Interviewer: The surface this binder covers takes in helices, strands and loops of a NUDIX domain-containing protein from Gammaproteobacteria, and it mixes aromatic side chains with arginines.

The target sequence is: MRLLADLIHPSLTDLSGEKLYRQAVRGIVMRDDEILLLYTERYDDFSFPGGGVDEGESLIPALKRELQEETGVLVVGEPKPFGMVSEYQPYWKPQWPIMYQKSYWYQCEVALETTATKMEHYEIANGMRPQWVKLTDAINHNQQVLQAAPATMGLSIHRETHVLKQLAQKLALKHKC

The starting minibinder, 63 residues long, is: MDAERHIRRLQESHDIGLVDEIQAELKRSWKEAEGDPEAEEDVVRLNRALEDFLPRNGIHLPR

The two are predicted to dock like this:
Amino acid sequence: MRLLADLIHPSLTDLSGEKLYRQAVRGIVMRDDEILLLYTERYDDFSFPGGGVDEGESLIPALKRELQEETGVLVVGEPKPFGMVSEYQPYWKPQWPIMYQKSYWYQCEVALETTATKMEHYEIANGMRPQWVKLTDAINHNQQVLQAAPATMGLSIHRETHVLKQLAQKLALKHKC
Amino acid sequence: MDAERHIRRLQESHDIGLVDEIQAELKRSWKEAEGDPEAEEDVVRLNRALEDFLPRNGIHLPR
Repeated sequence: MRLLADLIHPSLTDLSGEKLYRQAVRGIVMRDDEILLLYTERYDDFSFPGGGVDEGESLIPALKRELQEETGVLVVGEPKPFGMVSEYQPYWKPQWPIMYQKSYWYQCEVALETTATKMEHYEIANGMRPQWVKLTDAINHNQQVLQAAPATMGLSIHRETHVLKQLAQKLALKHKC
Repeated sequence: MDAERHIRRLQESHDIGLVDEIQAELKRSWKEAEGDPEAEEDVVRLNRALEDFLPRNGIHLPR
């Protein structure tokens, strides 16, 4: 899968420490010029539906599980690889001062019917909601948040916004005459 | 769960050891709060206190 970005949190000046490895999967679900994203009130940002891959779980099962749990959509057919992002950020446990995460994006087709969501406590507490939004509106919104954000902001909004822009560029090329 | 005690600890401490303790409490309390709106609200309040604590101490949970 193509590497879209390699992100390093600005607070990390030395990458030689022990690393906790994490894998995540993210879904790209389009409907015309709209995309299915998660809006999170606490962060005031848009992110792709998805999350961590459980131990012993493969990427595609994790993708289907996370999409269903967070948005209620059911993936149909085979998801198409889009790209990946790697990132290094500080972690709070002494034995792993660094978390090294790889996130994999897939373009997904979904069924017309949806199911009930199954959100985690932190998703509900942070005001997370699935939302169809115009791709350009989500990008502009996240860019405004990034412009106002303090330097201590986590990598997530940077990662998600980078991929949203890459998707928009790819779609614009498809519409060239 | 005594949400006010945990919230007070998060507000008054810089001990990052609290992250693991409070996360474990949130997971346990969420499971026990099923169908109880007041208990669910306590979990929400404690989660918000943890989320405020993290950036003050240079930590970001995986998203």

How do they meet?

Designer: All the structures and effects here are computed, and no experiment confirms them. The binder's second helix lies against target W92, H121 and I124. Its third helix covers the target's H121 to N126 stretch, along with R42 and Y43. Its tail runs past target W92, M99 and the T152 to G154 loop, ending near R26, D45 and R159.

Interviewer: Call the best design so far the incumbent. What happens when the starting binder takes Q23V and H60S?

Designer: The pair is expected to hurt. Binder Q23, in helix 2, rests against target W92, while H60, in the tail, hydrogen-bonds to the backbone of target T152 and G154. Serine may be too short to do that, but the design has no reliable placement, and either substitution could be responsible.

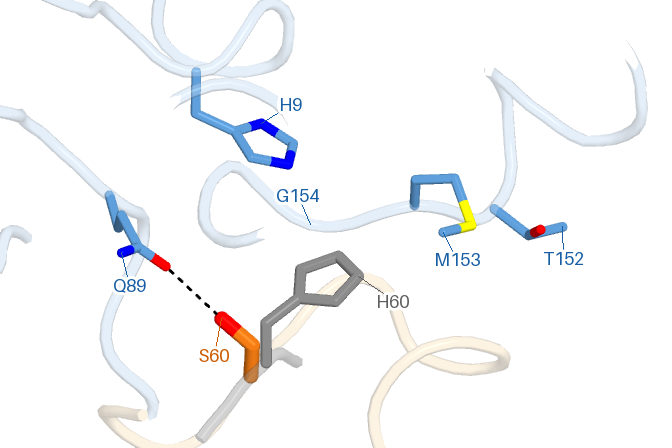
H60S near target T152, M153 and G154, with the old side chain gray, the new one orange and target residues blue. Throughout, dashed lines are the polar contacts of just the one model drawn; some don't hold up in repeat predictions, and the text doesn't count them.

Interviewer: What about E51R, in helix 3?

Designer: It is expected to hurt badly. The binder's glutamate lies against target R42 and N126 and hydrogen-bonds to Y43. The arginine version cannot be placed with confidence, plausibly because it brings a positive charge next to target R42.

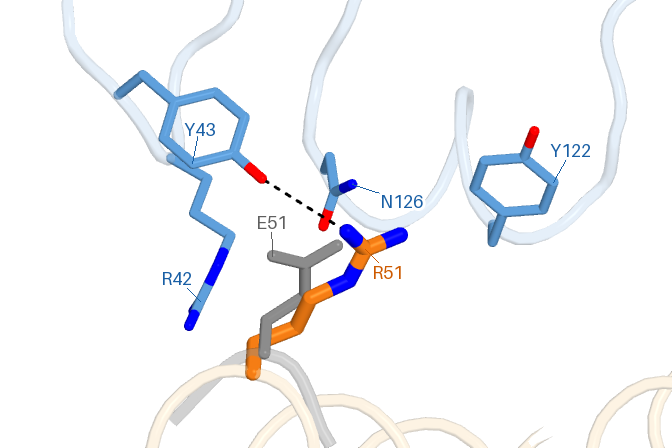
E51R with target R42, Y43, Y122 and N126.

Interviewer: And H60T with P62W, both in the tail?

Designer: Together they are expected to hurt. Binder P62 nestles against target R22, W92 and M99. Tryptophan is much larger and frees a backbone that proline constrains, while threonine may miss the hydrogen bonds of binder H60. The new pose is uncertain, and the effects cannot be separated.

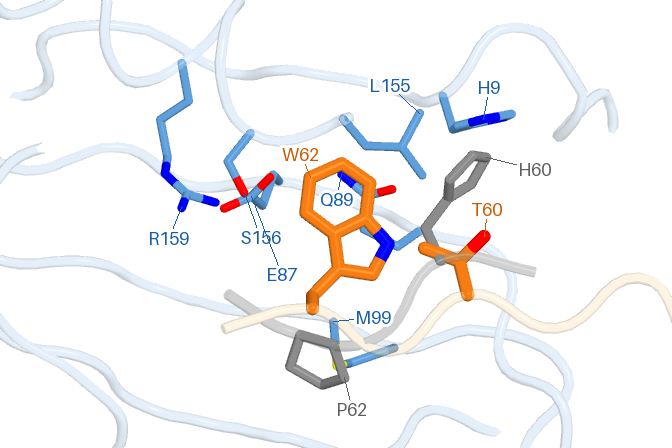
P62W and H60T with target residues including Q89, M99, L155 and R159.

Interviewer: How does L61E fare?

Designer: That is expected to hurt a great deal. This tail leucine touches target W92, and with glutamate no dependable pose emerges. An aromatic ring offers a carboxylate little in return for the water it displaces, which may explain the loss.

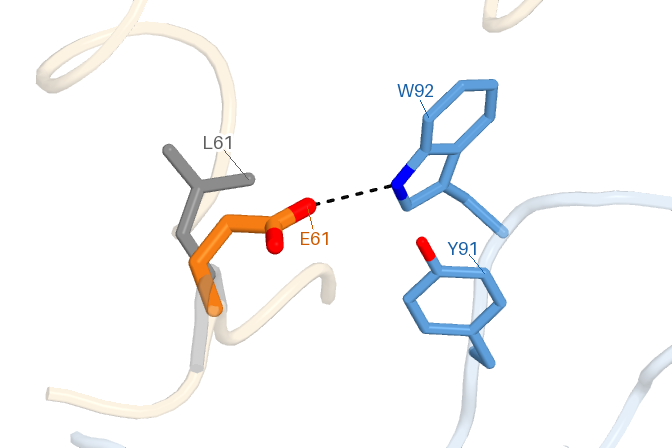
L61E beside target Y91 and W92.

Interviewer: Suppose helix 2 takes D20I and K27Y.

Designer: The combination is expected to hurt severely. Binder D20 hydrogen-bonds to target W92, which an isoleucine side chain cannot do, and binder K27 only grazes target H121. With no trustworthy new pose, I cannot assign the damage to either one.

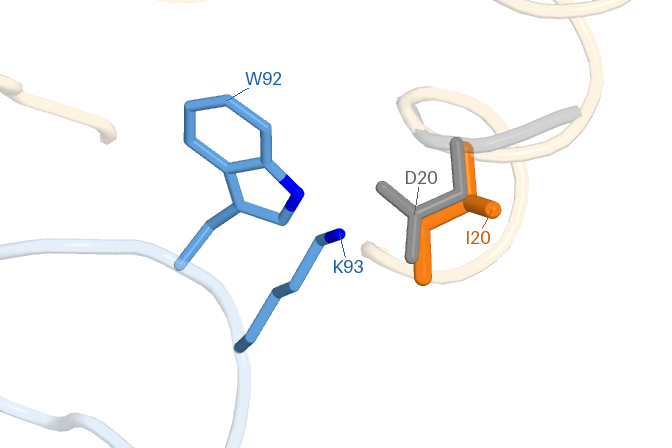
D20I laid onto the earlier design's pose, with target W92 and K93.

Interviewer: What does L26K do in that helix?

Designer: It is expected to hurt. The leucine gives target H121 a nonpolar surface to lean on. A charged lysine probably serves that ring less well, though its own placement is unresolved.

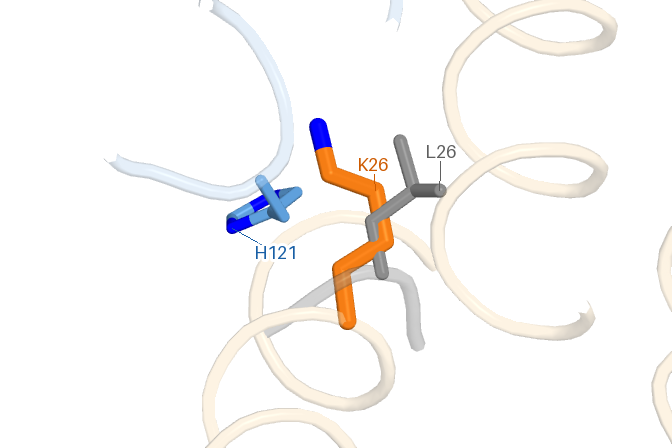
L26K next to target H121.

Interviewer: Back in helix 3, what about E51I?

Designer: Isoleucine is expected to hurt greatly, and it leaves the pose in doubt. Added positive charge therefore cannot be the only hazard here. This short, branched side chain has no polar group for target R42, Y43 or N126, which may make it a poor match.

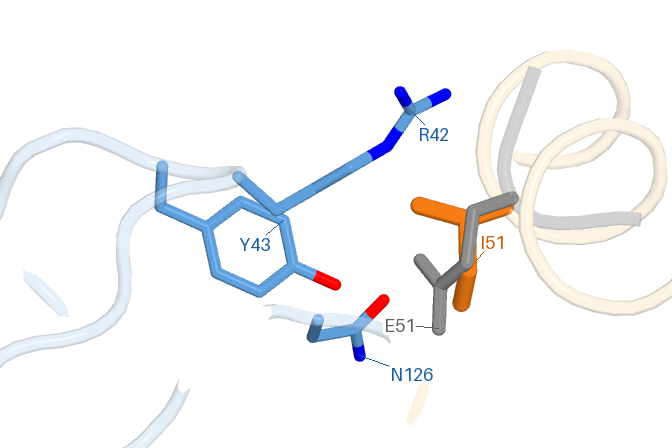
E51I with target R42, Y43 and N126.

Interviewer: And R63W, at the binder's C-terminus?

Designer: That substitution is expected to hurt. Binder R63 forms a salt bridge with target D45 and lies along Y43 and S156, while its backbone hydrogen-bonds to target R26 and R159. A rigid, bulky ring may fit this polar site poorly, but the new contacts are too uncertain to say.

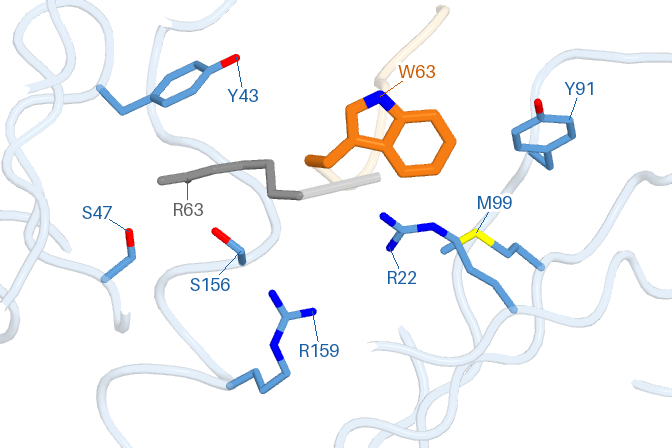
R63W among target R22, Y43, S156 and R159.

Interviewer: What comes of D20P with I59V?

Designer: They are expected to hurt substantially, and the binder finds no convincing position. Both original residues meet target W92. Proline removes a hydrogen-bonding side chain and may distort helix 2, while valine shortens a nonpolar contact from the tail. Either could matter.

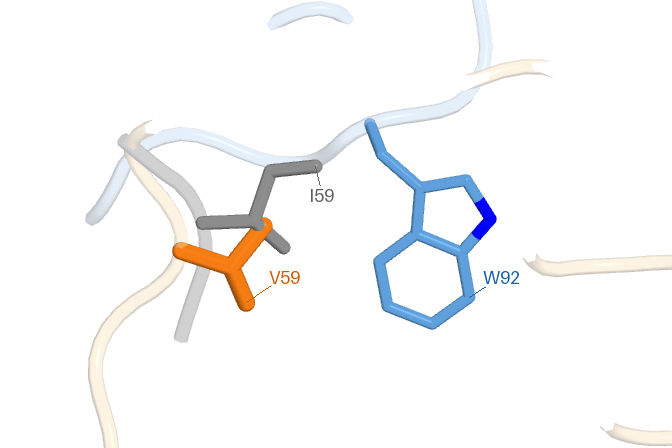
I59V laid onto the earlier design's pose, beside target W92.

Interviewer: How about E51Y with D52G?

Designer: Little change is expected, so the incumbent stays. Binder Y51 lies against target R42, Y122 and N126 and makes a backbone hydrogen bond to R42. Glycine gives up the salt bridge from binder D52 to that arginine. Elsewhere, binder I16 gains contact with target P94, while binder D20 and N47 lose hydrogen bonds. Gains and losses may be cancelling.

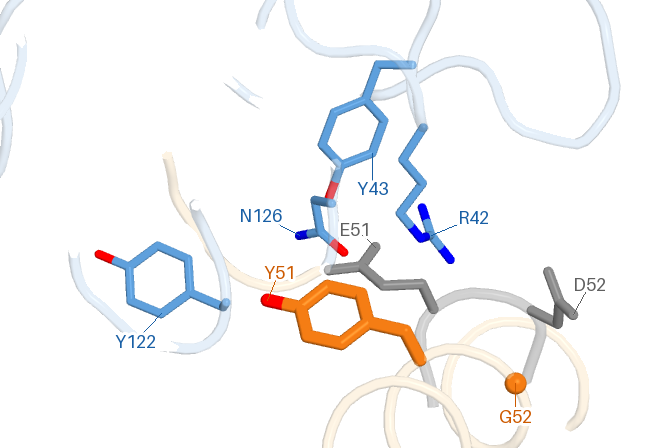
E51Y and D52G with target R42, Y43, Y122 and N126.

Interviewer: What of V19T and G58L together?

Designer: These are expected to hurt heavily. Binder V19, in helix 2, sits against target W92, and threonine makes that position more polar. Binder G58, in the loop after helix 3, just brushes target P90, but may allow a turn that leucine resists. Lacking a credible new pose, both explanations remain guesses.

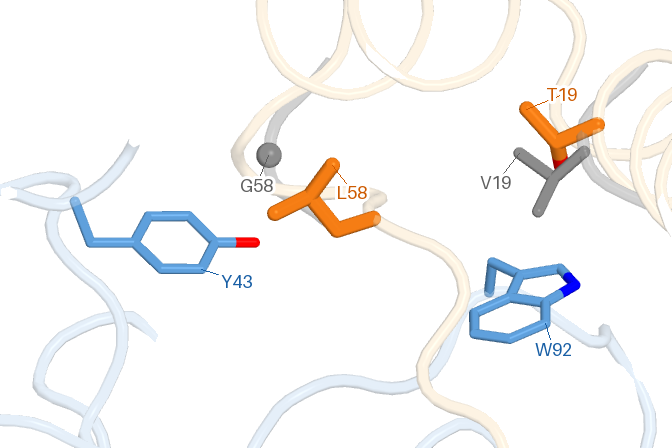
G58L and V19T laid onto the earlier design's pose, with target Y43 and W92.

Interviewer: And V19H alone?

Designer: It too is expected to hurt badly, with no settled pose. Here the loss belongs to binder position 19, suggesting that target W92 prefers an aliphatic neighbour there to a polar ring.

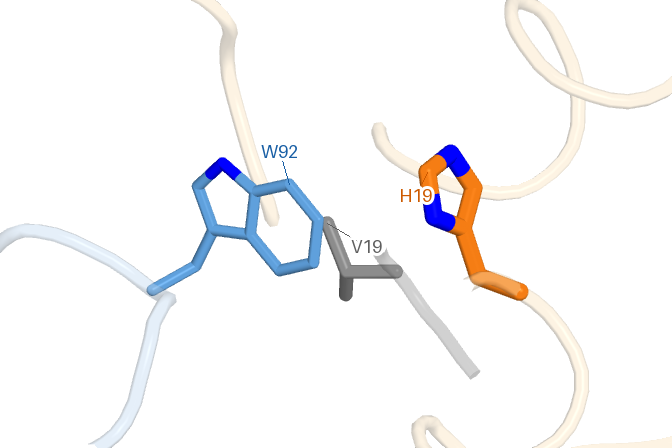
V19H beside target W92.

Interviewer: What does K27M do?

Designer: It is expected to hurt sharply, and the pose becomes unreliable. The binder's lysine makes only glancing contact with target H121, so the contacts do not explain this result.

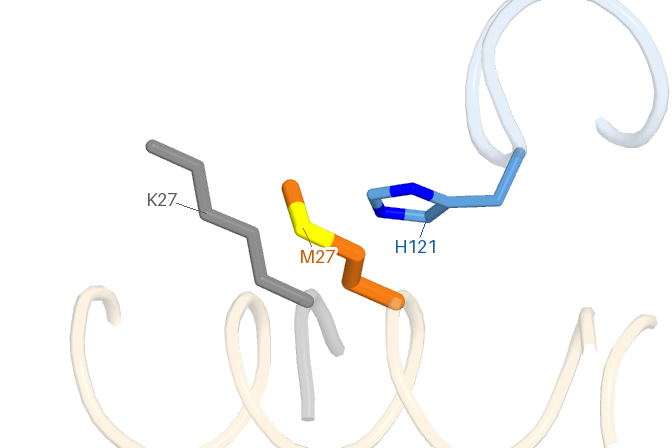
K27M near target H121.

Interviewer: How does the design with Q11E and P55E compare?

Designer: This pair is expected to help, and the design becomes the incumbent. Neither original residue has a steady target contact. Binder E55, in helix 3, now forms a salt bridge with target R42, whereas E11, in helix 1, still makes no lasting contact. The bridge is a plausible cause, as is removing a proline from a helix, but neither substitution appears alone.

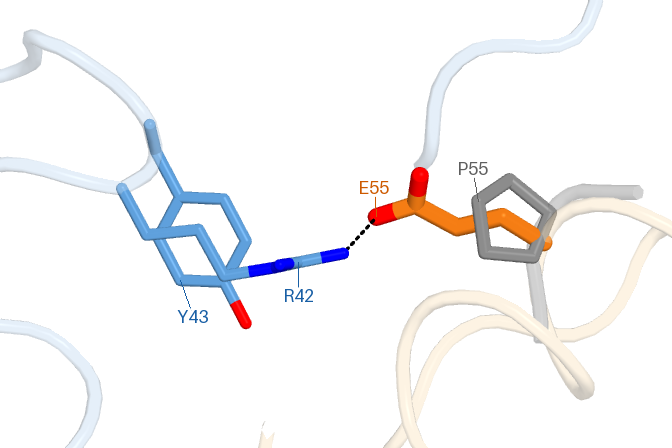
P55E with target R42 and Y43.

Interviewer: On that incumbent, what about G58I?

Designer: It is expected to hurt a great deal, leaving no clear placement. Since the glycine hardly meets the target, I suspect the binder's own shape. Glycine permits backbone angles that isoleucine disfavors, and the tail may depend on them.

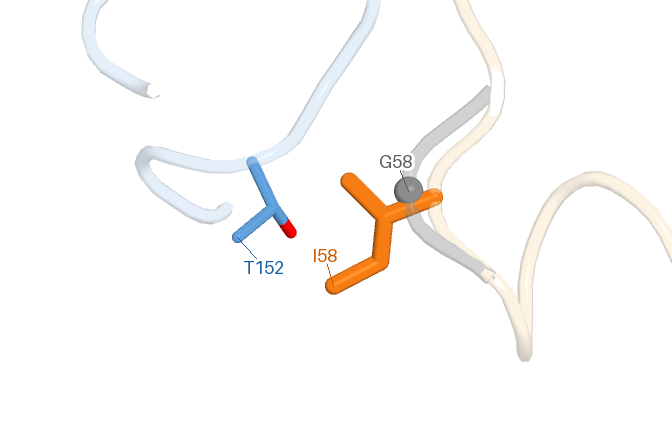
G58I laid onto the earlier design's pose, with target T152.

Interviewer: And V19L?

Designer: That is expected to be about neutral and is not carried forward. Leucine meets target W92 as valine does, consistent with an aliphatic preference. Nearby, binder D20 gains packing against that ring and L61 loses it, while binder N47 adds a hydrogen bond to target H121.

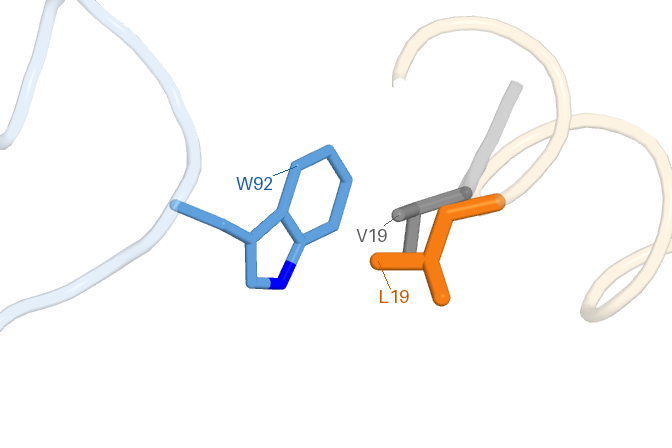
V19L beside target W92.

Interviewer: What happens with E51Y by itself?

Designer: It is expected to help, and it joins the incumbent. The glutamate's salt bridge to target R42 and hydrogen bonds to Y43 and N126 give way to a tyrosine lying against R42, Y122 and N126, with a backbone hydrogen bond to R42. A broad ring with a polar tip may cover this patch in a way arginine and isoleucine cannot. The earlier neutral pairing hints that D52G carries a cost, although that design also lacks binder E11 and E55.

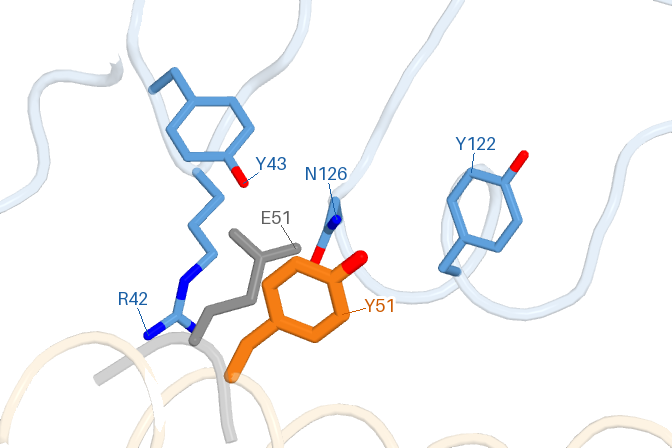
E51Y among target R42, Y43, Y122 and N126.

Interviewer: What about R63Q?

Designer: No real difference is expected, so arginine stays. Glutamine loses the salt bridge to target D45 and the contact with Y43, but still touches S156. Its backbone keeps hydrogen bonds to target R22 and R26 and adds others to Q101 and R159. The bridge thus seems dispensable when a flexible polar residue preserves the backbone contacts.

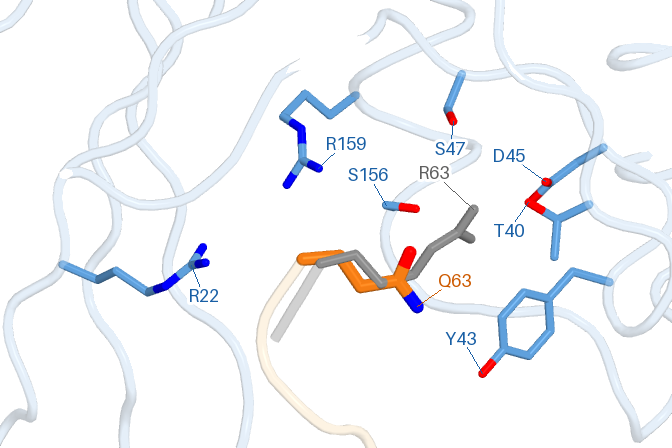
R63Q with target R22, Y43, D45, S156 and R159.

Interviewer: And N47S, in helix 3?

Designer: This one is expected to help greatly, and it is kept. The asparagine rests against target Y122 and A125, whereas serine touches target H121 and hydrogen-bonds to it. Binder W30 gains contact with target E120, and binder V44 with target I124. The backbone hydrogen bond to target R42 passes from binder Y51 to R48. The smaller side chain may let both helices settle more snugly.

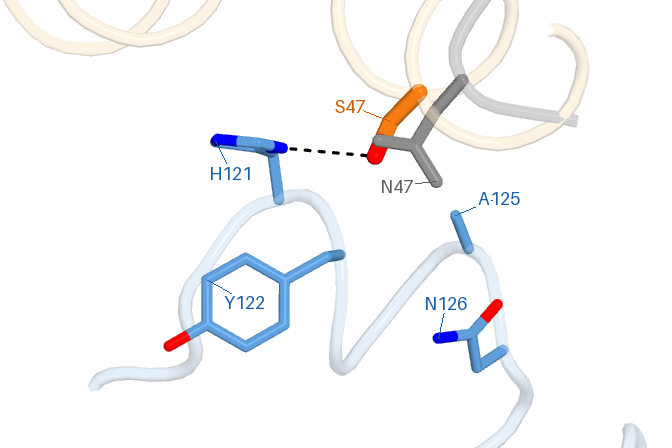
N47S with target H121, Y122, A125 and N126.

Interviewer: Where does that leave the binder?

Designer: The best design overall carries Q11E, N47S, E51Y and P55E. It is predicted to be far better than the start, with a confidently modelled interface.

Its sequence is: MDAERHIRRLEESHDIGLVDEIQAELKRSWKEAEGDPEAEEDVVRLSRALYDFLERNGIHLPR

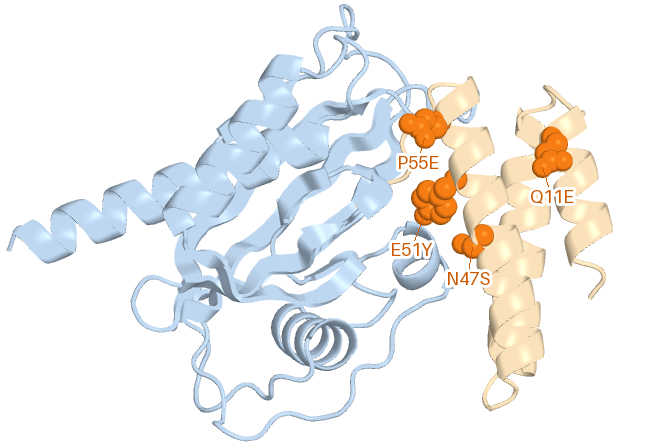
The whole final complex, with the target pale blue, the binder pale orange and the side chains that differ from the start as orange spheres.

Interviewer: What does this target want from a binder?

Designer: Around target H121, the predictions favor a small hydrogen-bonding serine at binder position 47, amid nonpolar L26, W30, V43 and V44. Around target R42, they favor tyrosine at binder position 51, with acidic residues at 52 and 55, though the acids' separate contributions are uncertain. At target W92, they favor valine or leucine at binder position 19, in a design that retains D20 and I59. In the binder's tail, H60 and P62 supply modelled contacts, and position 63 accepts arginine or glutamine with its backbone held by target arginines.

The predictions disfavor lysine at binder position 26, glutamate at 61, histidine at 19, arginine or isoleucine at 51, and tryptophan at 63. They also favor keeping binder K27 and G58, where substitutions are costly despite very little contact with the target.